Student: The target is a bacterial DUF1653 domain-containing protein: MTESEALALATHRHYKGGLYRYVGLARHSETEESMVVYEHLWPHSRGLWVRPEELFFGKLADGSPRFAALHPAE

The starting binder is a nanobody: QVQLVETGGGLVQAGGSLRLSCAASGNTSNIIIVGWYRQAPGKQRELVAAISGRGYTYYADSVQGRFTISRDNAKNAVYLQMNSLTPEDTAVYFCNALSLSSRRKGGVDNYWGQGTQVTVSS

Structure prediction before any mutation:
Amino acid sequence: MTESEALALATHRHYKGGLYRYVGLARHSETEESMVVYEHLWPHSRGLWVRPEELFFGKLADGSPRFAALHPAE
Amino acid sequence: QVQLVETGGGLVQAGGSLRLSCAASGNTSNIIIVGWYRQAPGKQRELVAAISGRGYTYYADSVQGRFTISRDNAKNAVYLQMNSLTPEDTAVYFCNALSLSSRRKGGVDNYWGQGTQVTVSS
């Protein structure tokens, strides 16, 4: 998948530049922890991942988001 | 908060063309991606094409070169031009919008239309 194609599907950009699609929330079946389900789109191969909700929406030391939501163009 | 209405489905012969329309209304300013999905009887719903607010496009391999997604911002509408149709394209086609969520900063909400039937006869 090219970067241009990934930008058509991406909801978030990781602070290191990767493009990701937020899929939804799930609950860990053993710990009941809330998990974000998300897809790595670009660079390299696509894959489905999970991460604790608080870590997905967490911030870096400078206060910027680890995964920044991509806003619509106006 | 967002309503999506699909139109343009119908019966068409193999090799023919159809143009689907998805009209968005309501709180549309936070829509980041609009996609067309399709579902044939007994199969899982699959992504066919998507377009972002900045105009980036994606196509499934099965429709690449035959289908074109486009957007008219003035009409809050997204179109799917479907050419060289085959019976395997027969499905209900759904419009989907991904919108930034007002409930959690950084979250995304999904909205779906009711679907429009496309039937391709041989």
């Amino acid at each position: 998948m090219t970067e241009s194609e990934a930008l058509a599907l991406a909801t978030h950009r990781h602070y290191k530049g990767g493009l990701y699609r937020y899929v939804g929330l799930a609950r860990h079946s053993e710990t009941e922890e809330s998990m974000v389900v998300y897809e790595h789109l670009w660079p390299h191969s696509r894959g489905l991942w999970v991460r604790p909700e608080e870590l997905f929406f967490g911030k870096l030391a400078d206060g910027s988001p680890r995964f920044a939501a991509l806003h619509p163009a106006e | 908060q967002v309503q999506l209405v699909e139109t343009g489905g119908g019966l068409v012969q193999a090799g023919g063309s159809l143009r689907l329309s998805c009209a968005a209304s309501g709180n549309t300013s936070n829509i980041i991606i609009v996609g067309w999905y399709r579902q044939a009887p007994g199969k899982q719903r699959e992504l066919v094409a998507a377009i972002s607010g900045r105009g980036y496009t994606y196509y499934a391999d099965s429709v690449q070169g035959r289908f074109t997604i486009s957007r008219d911002n003035a009409k809050n509408a997204v179109y799917l031009q479907m050419n060289s149709l085959t019976p395997e394209d027969t499905a209900v086609y759904f419009c989907n919008a991904l919108s930034l969520s007002s409930r959690r900063k950084g979250g995304v909400d999904n909205y779906w239309g009711q679907g429009t039937q496309v039937t391709v006869s041989s």

With residues numbered sequentially along each chain, how does it sit?

Tutor: CDR1's Ile32 lies against target Thr11, His71 and Pro72, and Ile33 against target Ala8, Leu9 and Ala10. In CDR2, Tyr56 and Tyr58 cover the target's N-terminal helix. From CDR3, Leu100 touches target His71, Val108 meets target Thr11 and Tyr22, and Gly106 makes a backbone hydrogen bond to target His12. Binder Arg104 rests on target Phe57 and forms salt bridges with Glu53 and Glu54. All structures and binding effects here are computed, not measured.

Student: Does Ile32Thr+Tyr58Trp+Leu100Asn+Gly107Thr loosen the binder's hold?

Tutor: Yes, the predicted hold is greatly reduced. Binder Thr32 keeps only target Pro72, and Trp58 only target Leu9. Asn100 trades target His71 for a hydrogen bond to Leu70's backbone, while Thr107 gains target Phe57 as Arg104 loses it. The lost packing probably outweighs the gains.

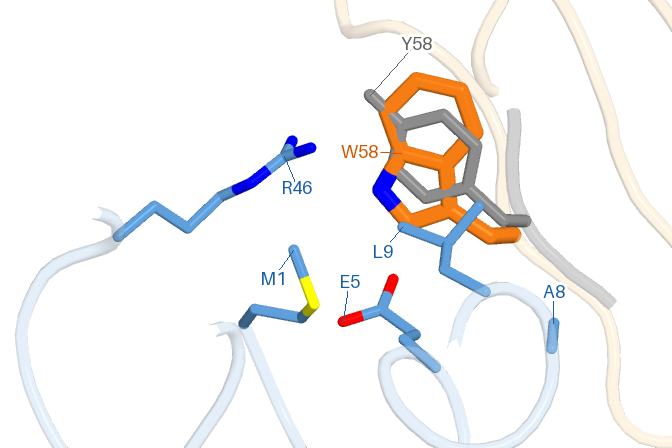
Tyr58Trp near target Met1, Glu5 and Leu9, with the old side chain gray, the new one orange and target residues blue. Throughout, dashed lines are the polar contacts of just the one model drawn; the discussion ignores those that don't recur across predictions.

Student: Is Ile31Val+Ile51Leu+Arg54Thr+Leu100Tyr a gain-of-binding variant?

Tutor: No, it is predicted to lose binding. Binder Tyr100 spreads over target Ala69 and His71 through Ala73, hydrogen-bonding to His71's backbone. But the other three positions lose their faint contacts, and the binder's Ile32 and Ile33 both shed packing. The large ring may displace CDR1.

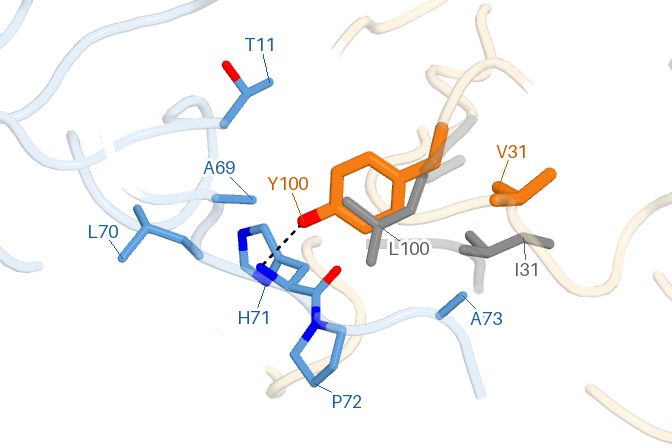
Leu100Tyr and Ile31Val near target Ala69, His71 and Pro72.

Student: Good or bad for binding: Ile33Leu?

Tutor: Bad, by prediction. Where isoleucine covers target Ala8, Leu9 and Ala10, leucine reaches only Leu9, and binder Ile32 slips off target Pro72. Moving the side chain's branch apparently costs fit and brings nothing in return.

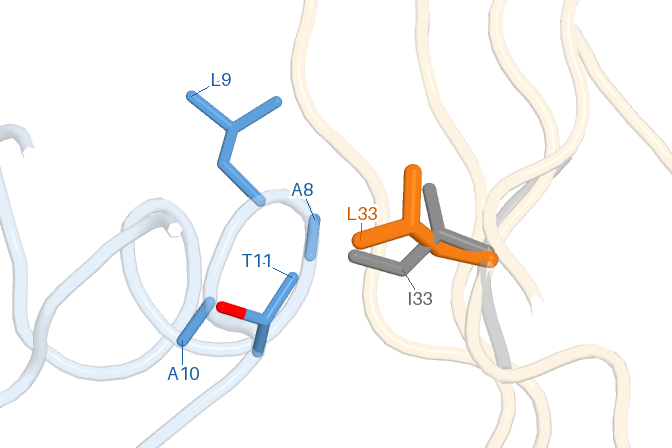
Ile33Leu beside target Ala8, Leu9 and Ala10.

Student: Is Ser52Asn+Gly107Ala harmful or helpful?

Tutor: Helpful, the modelling suggests, and it becomes the running best. Both original residues only graze the target. Now binder Asn52 hydrogen-bonds to target Leu7's backbone and rests on Ala8, while Ala107's methyl group meets target Phe57. Either or both could be responsible.

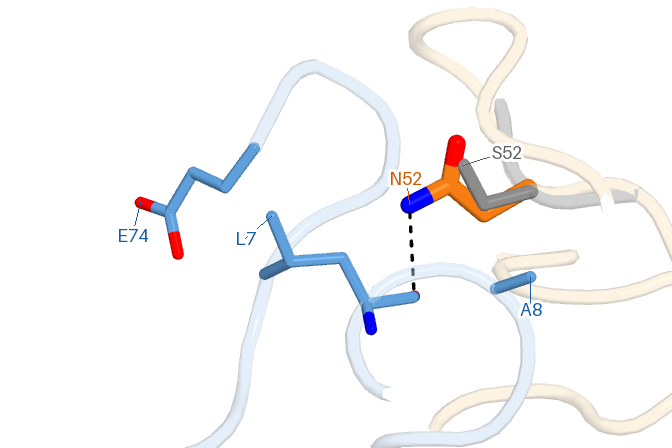
Ser52Asn beside target Leu7 and Ala8.

Student: On that design, is Asn52Gly positive, negative or null for affinity?

Tutor: Strongly negative, as computed. Glycine gives up the bond to target Leu7 and the packing on Ala8, which suggests the asparagine is an anchor. Added loop flexibility may also cost something.

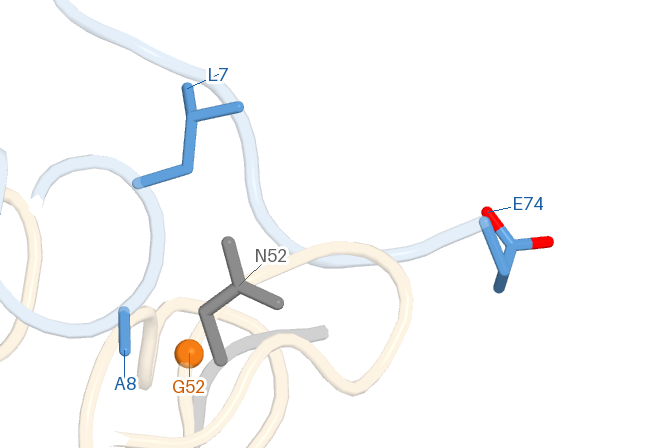
Asn52Gly beside target Leu7 and Ala8.

Student: Might Ile32Trp+Asn52Leu+Tyr56Gly+Thr57Asn bind more poorly?

Tutor: Yes, far poorer binding is expected, and no reliable pose emerges. Binder Leu52 cannot make asparagine's hydrogen bond, and Gly56 removes the ring covering target Ser4, Leu7 and Ala8. Both are plausible causes, but neither is isolated.

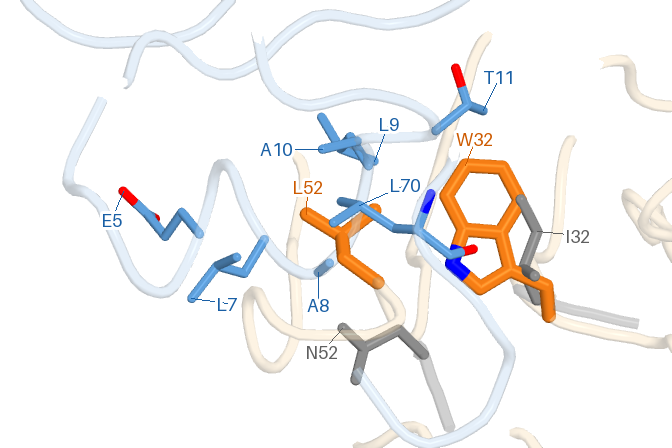
Ile32Trp and Asn52Leu laid onto the earlier design's pose, near target Leu7, Ala8 and Thr11.

Student: Does Leu98Ala weaken the grip?

Tutor: No, the predicted grip is firmer, making this the running best. Binder Leu98 only brushes target Thr11, and alanine has no steady contact. Elsewhere, Ala107 gains target Tyr22 while Ile33 loses target Ala8. Less bulk may let CDR3 settle, though the contacts don't fully explain the gain.

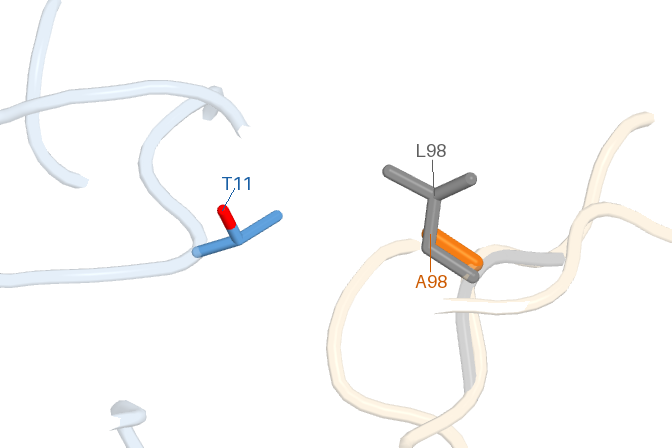
Leu98Ala near target Thr11.

Student: Does Asn30Arg+Asn110His gain binding?

Tutor: No, it loses binding in the model. Binder position 30 skims target Pro72 either way, and His110 adds a hydrogen bond to target Tyr22's backbone where asparagine had no steady contact. These contacts don't account for the loss.

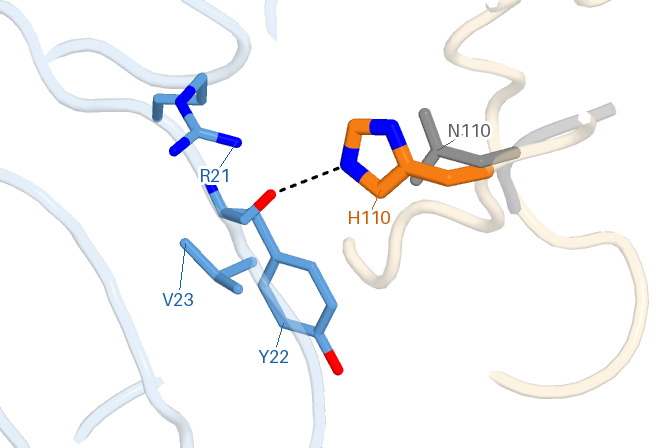
Asn110His near target Arg21, Tyr22 and Val23.

Student: Is Ile33Asn good or bad?

Tutor: Neither, by prediction, so the running best stands. Binder Asn33 still touches target Leu9 and adds hydrogen bonds to the backbone of Leu9 and Ala10. Binder Ala50 gains packing too, but Ile32 loses target His71 and Pro72. The changes seem to cancel.

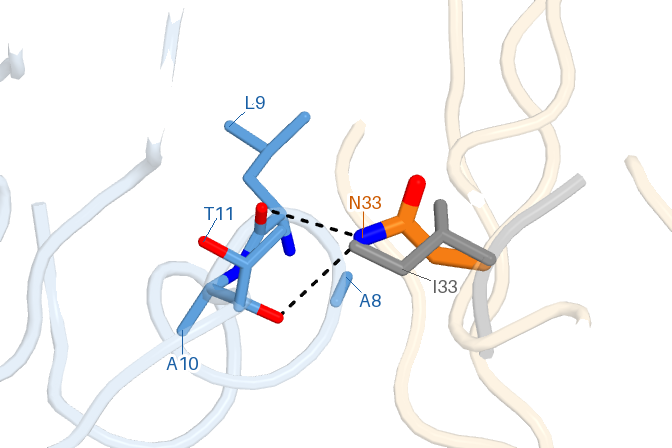
Ile33Asn beside target Leu9 and Ala10.

Student: Would Tyr58Val harm or help?

Tutor: Neither, going by the computation, and it isn't kept. Valine retains target Glu5 and Leu9 and exchanges Met1 for Ala8, which binder Ile33 also regains. An aromatic ring appears unnecessary here.

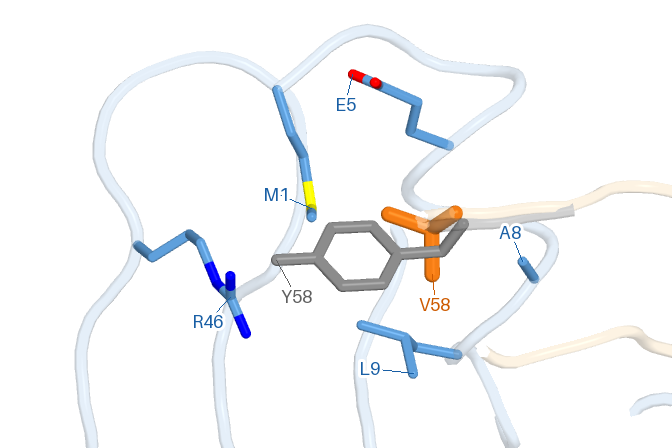
Tyr58Val near target Met1, Glu5, Ala8 and Leu9.

Student: How does Ile32Leu+Arg54Gly+Tyr56Glu+Tyr58Ile rate for affinity?

Tutor: Strongly negative in the prediction, with no trustworthy placement. Binder Arg54's reach to target Ala73 is removed, and Glu56 puts a charge where tyrosine covered the largely nonpolar Leu7 and Ala8 patch. That is a likely culprit, though unproven.

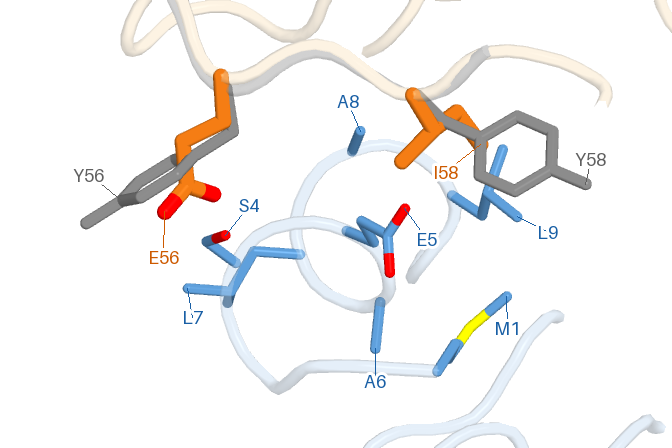
Tyr56Glu and Tyr58Ile laid onto the earlier design's pose, near target Ser4, Glu5, Leu7 and Ala8.

Student: Should Ile32Tyr+Ala50Leu+Arg54Ile+Val108Met bind less well?

Tutor: Yes, much weaker binding is expected, again without a dependable pose. Binder positions 32 and 108 both lie against target Thr11, and 50 sits close to target Ala8 and Leu9. Enlarging all three may overcrowd the interface.

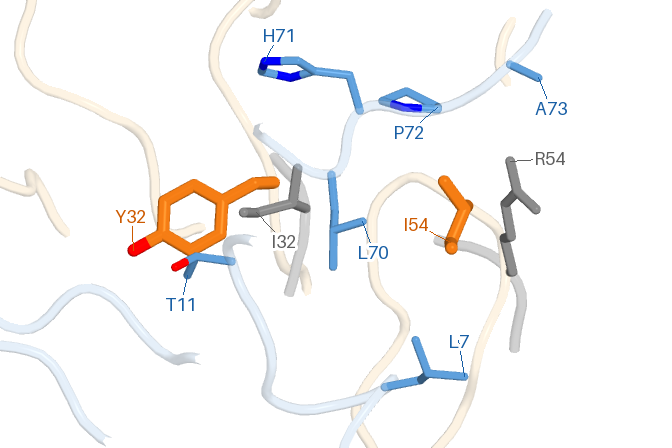
Ile32Tyr and Arg54Ile near target Thr11, His71, Pro72 and Ala73.

Student: Does Asn30Arg+Ile32Leu+Ile33Asn+Tyr58Val reduce the hold?

Tutor: No, the modelled hold is firmer, and this becomes the running best. Binder Asn33 bonds to target Leu9's backbone while Leu32 keeps target Thr11, His71 and Pro72. Val58 and Ala50 meet target Leu9, and Asn110 bonds to target Val23's backbone, although Leu100 leaves target His71. Arg30 remains peripheral. Ile33Asn and Tyr58Val are each neutral alone, so perhaps Leu32 preserves packing that Ile32 loses beside Asn33. No single mutation can take the credit.

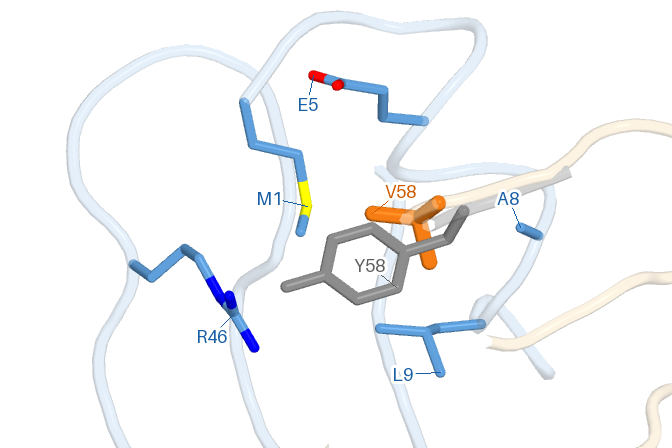
Tyr58Val near target Glu5, Ala8 and Leu9.

Student: Does Asn33Asp count as a gain of binding?

Tutor: No, the predicted loss is large, and the pose becomes uncertain. Asparagine's amide can donate a hydrogen bond to target Leu9's backbone. Aspartate is similar in shape but cannot donate, and probably brings a negative charge up against backbone oxygens.

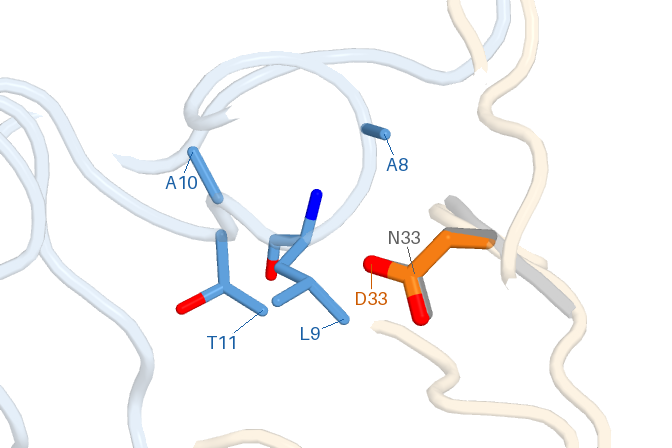
Asn33Asp laid onto the earlier design's pose, beside target Leu9 and Ala10.

Student: Good or bad: Gly53Phe+Arg54Asp+Lys105Arg+Val108Leu?

Tutor: Very bad, as modelled. Binder Phe53 gains target Leu70 through Pro72, and Leu108 keeps valine's partners. But Asp54 loses arginine's packing and backbone hydrogen bond with target Glu74, Arg105 approaches the like-charged target Lys59, and Asn33 stops packing against target Leu9. Poorly matched charges may contribute.

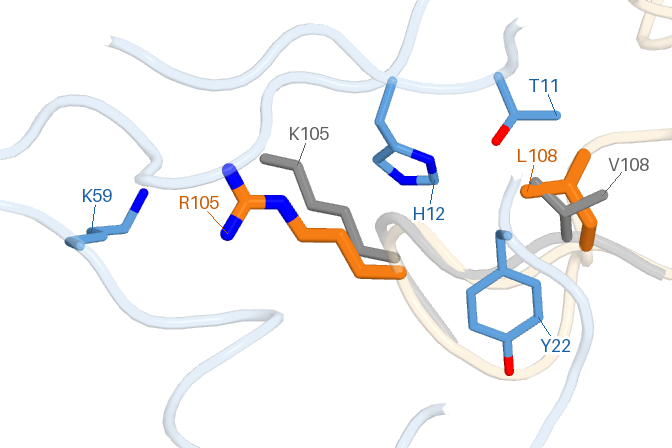
Val108Leu and Lys105Arg near target Thr11, Tyr22 and Lys59.

Student: Is Arg30Trp+Ala50Leu+Thr57Leu+Leu100Ala helpful or harmful?

Tutor: Very harmful, the prediction says, with no convincing pose. Binder Ala50 already touches target Leu9, so leucine may not fit, and Ala100 shortens a side chain that rested on target Pro72. Both variants containing Ala50Leu fare badly, but each carries other mutations.

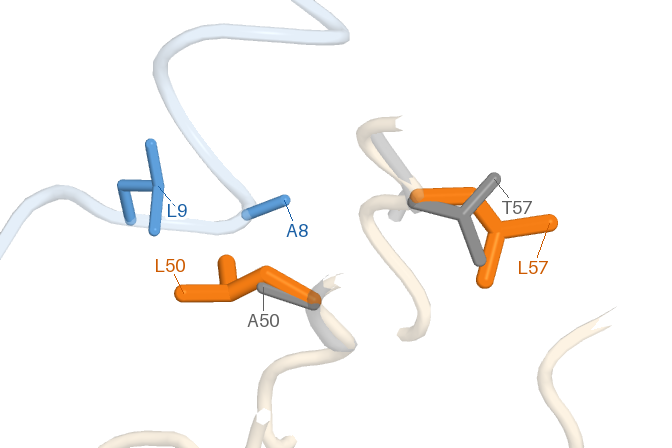
Thr57Leu and Ala50Leu laid onto the earlier design's pose, near target Ala8 and Leu9.

Student: Positive, negative or null: Val58Met+Arg104Thr+Lys105Tyr+Asn110Met?

Tutor: Negative for predicted affinity. Binder Met58 keeps valine's contacts, and Tyr105 hardly engages. Thr104 abandons target Phe57 and the salt bridge to Glu53, while Met110 swaps the bond to target Val23 for packing on Tyr22. Asn33 gains hydrogen bonds, apparently too little to compensate.

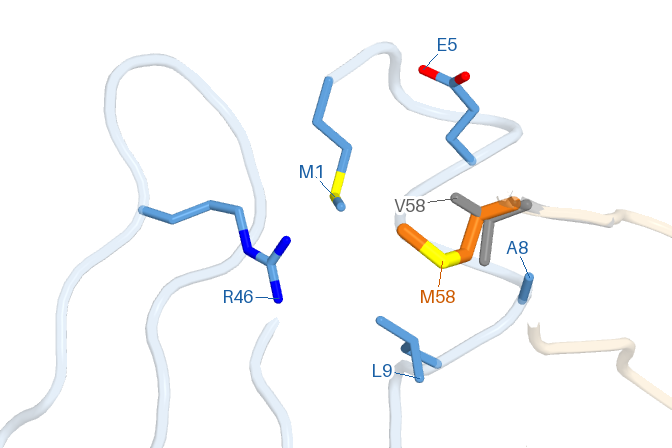
Val58Met near target Glu5, Ala8 and Leu9.

Student: Might Arg30Asn+Asn33Ile+Asn52Ser+Ala107Gly bind more weakly?

Tutor: Yes, weaker binding is expected. All four restore starting residues. Binder Ile33 recovers broad packing, but the bonds to the backbone of target Leu7 and Leu9 disappear, and Gly107 only grazes target Tyr22 and Phe57. Those interactions seem to matter collectively.

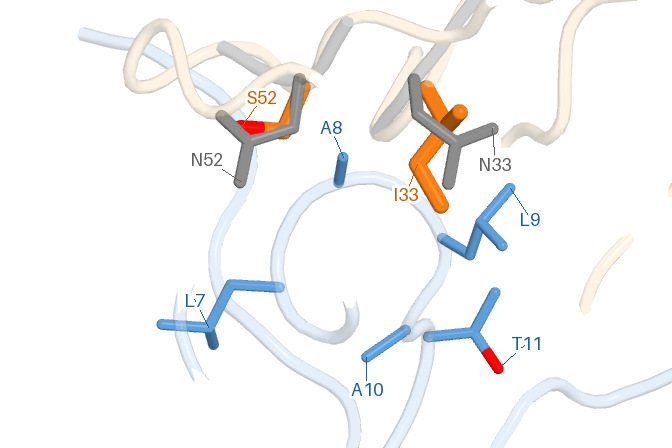
Asn33Ile and Asn52Ser beside target Leu7, Ala8 and Leu9.

Student: Does Leu32Tyr+Asn33Val+Thr57Ile+Ala107Met loosen the grip?

Tutor: Yes, greatly, by prediction. Binder Tyr32 misses target Pro72, Val33 loses both the bond and the packing at target Leu9, and Ile57 stays marginal. Met107 reaches target Leu25 in addition, but that presumably cannot offset the CDR1 losses.

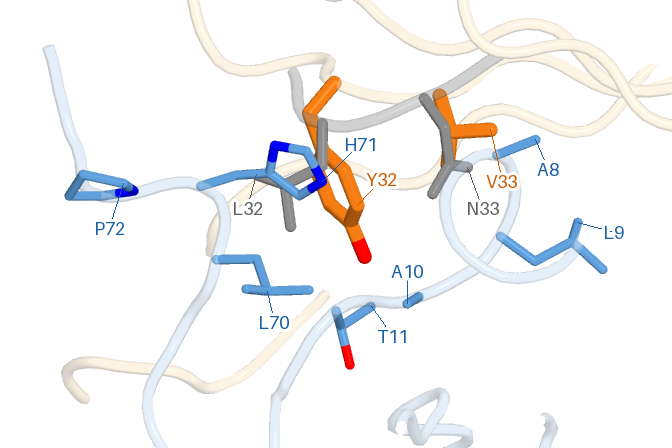
Leu32Tyr and Asn33Val near target Leu9, Thr11, His71 and Pro72.

Student: Which design is best overall?

Tutor: The one carrying Asn30Arg+Ile32Leu+Ile33Asn+Ser52Asn+Tyr58Val+Leu98Ala+Gly107Ala. It is predicted to bind far better than the start, with a confidently modelled interface: QVQLVETGGGLVQAGGSLRLSCAASGNTSRILNVGWYRQAPGKQRELVAAINGRGYTVYADSVQGRFTISRDNAKNAVYLQMNSLTPEDTAVYFCNAASLSSRRKGAVDNYWGQGTQVTVSS

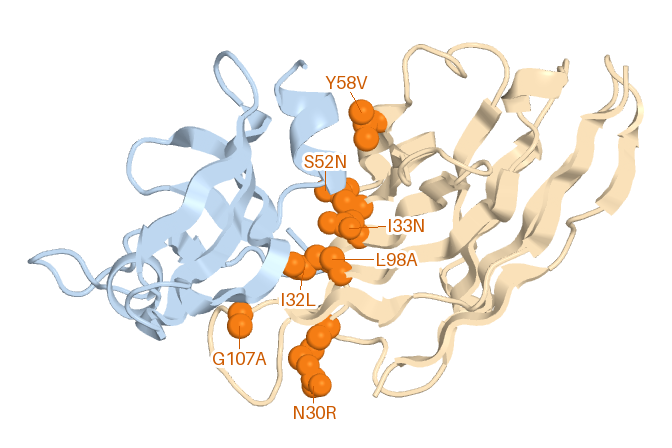
The whole final complex, with the target pale blue, the binder pale orange and side chains that differ from the start as orange spheres.

Student: So what does this target want from a binder?

Tutor: The predictions favor neutral hydrogen-bonding side chains facing the backbone at the end of its N-terminal helix: binder Asn52 for target Leu7 and, in the right combination, Asn33 for target Leu9. Around them go binder Tyr56 over the helix, and Leu47, a small Ala50 and a nonpolar residue such as Val58 against target Leu9. Position 32 suits a mid-sized aliphatic side chain spanning target Thr11, His71 and Pro72.

In CDR3, they favor alanine at 98, Ala107 and Val108 against target Tyr22, and Arg104 pairing with target Glu53. The best design also keeps hydrogen bonds from binder Arg54, Gly106 and Asn110 to the backbone of target Glu74, His12 and Val23.

The clearest things to avoid are aspartate or leucine at binder position 33 and glycine at 52. Aromatics at 32, bulk at 50, and removing Tyr56, Arg54 or Arg104 also look unfavorable, though that evidence comes only from combined mutations.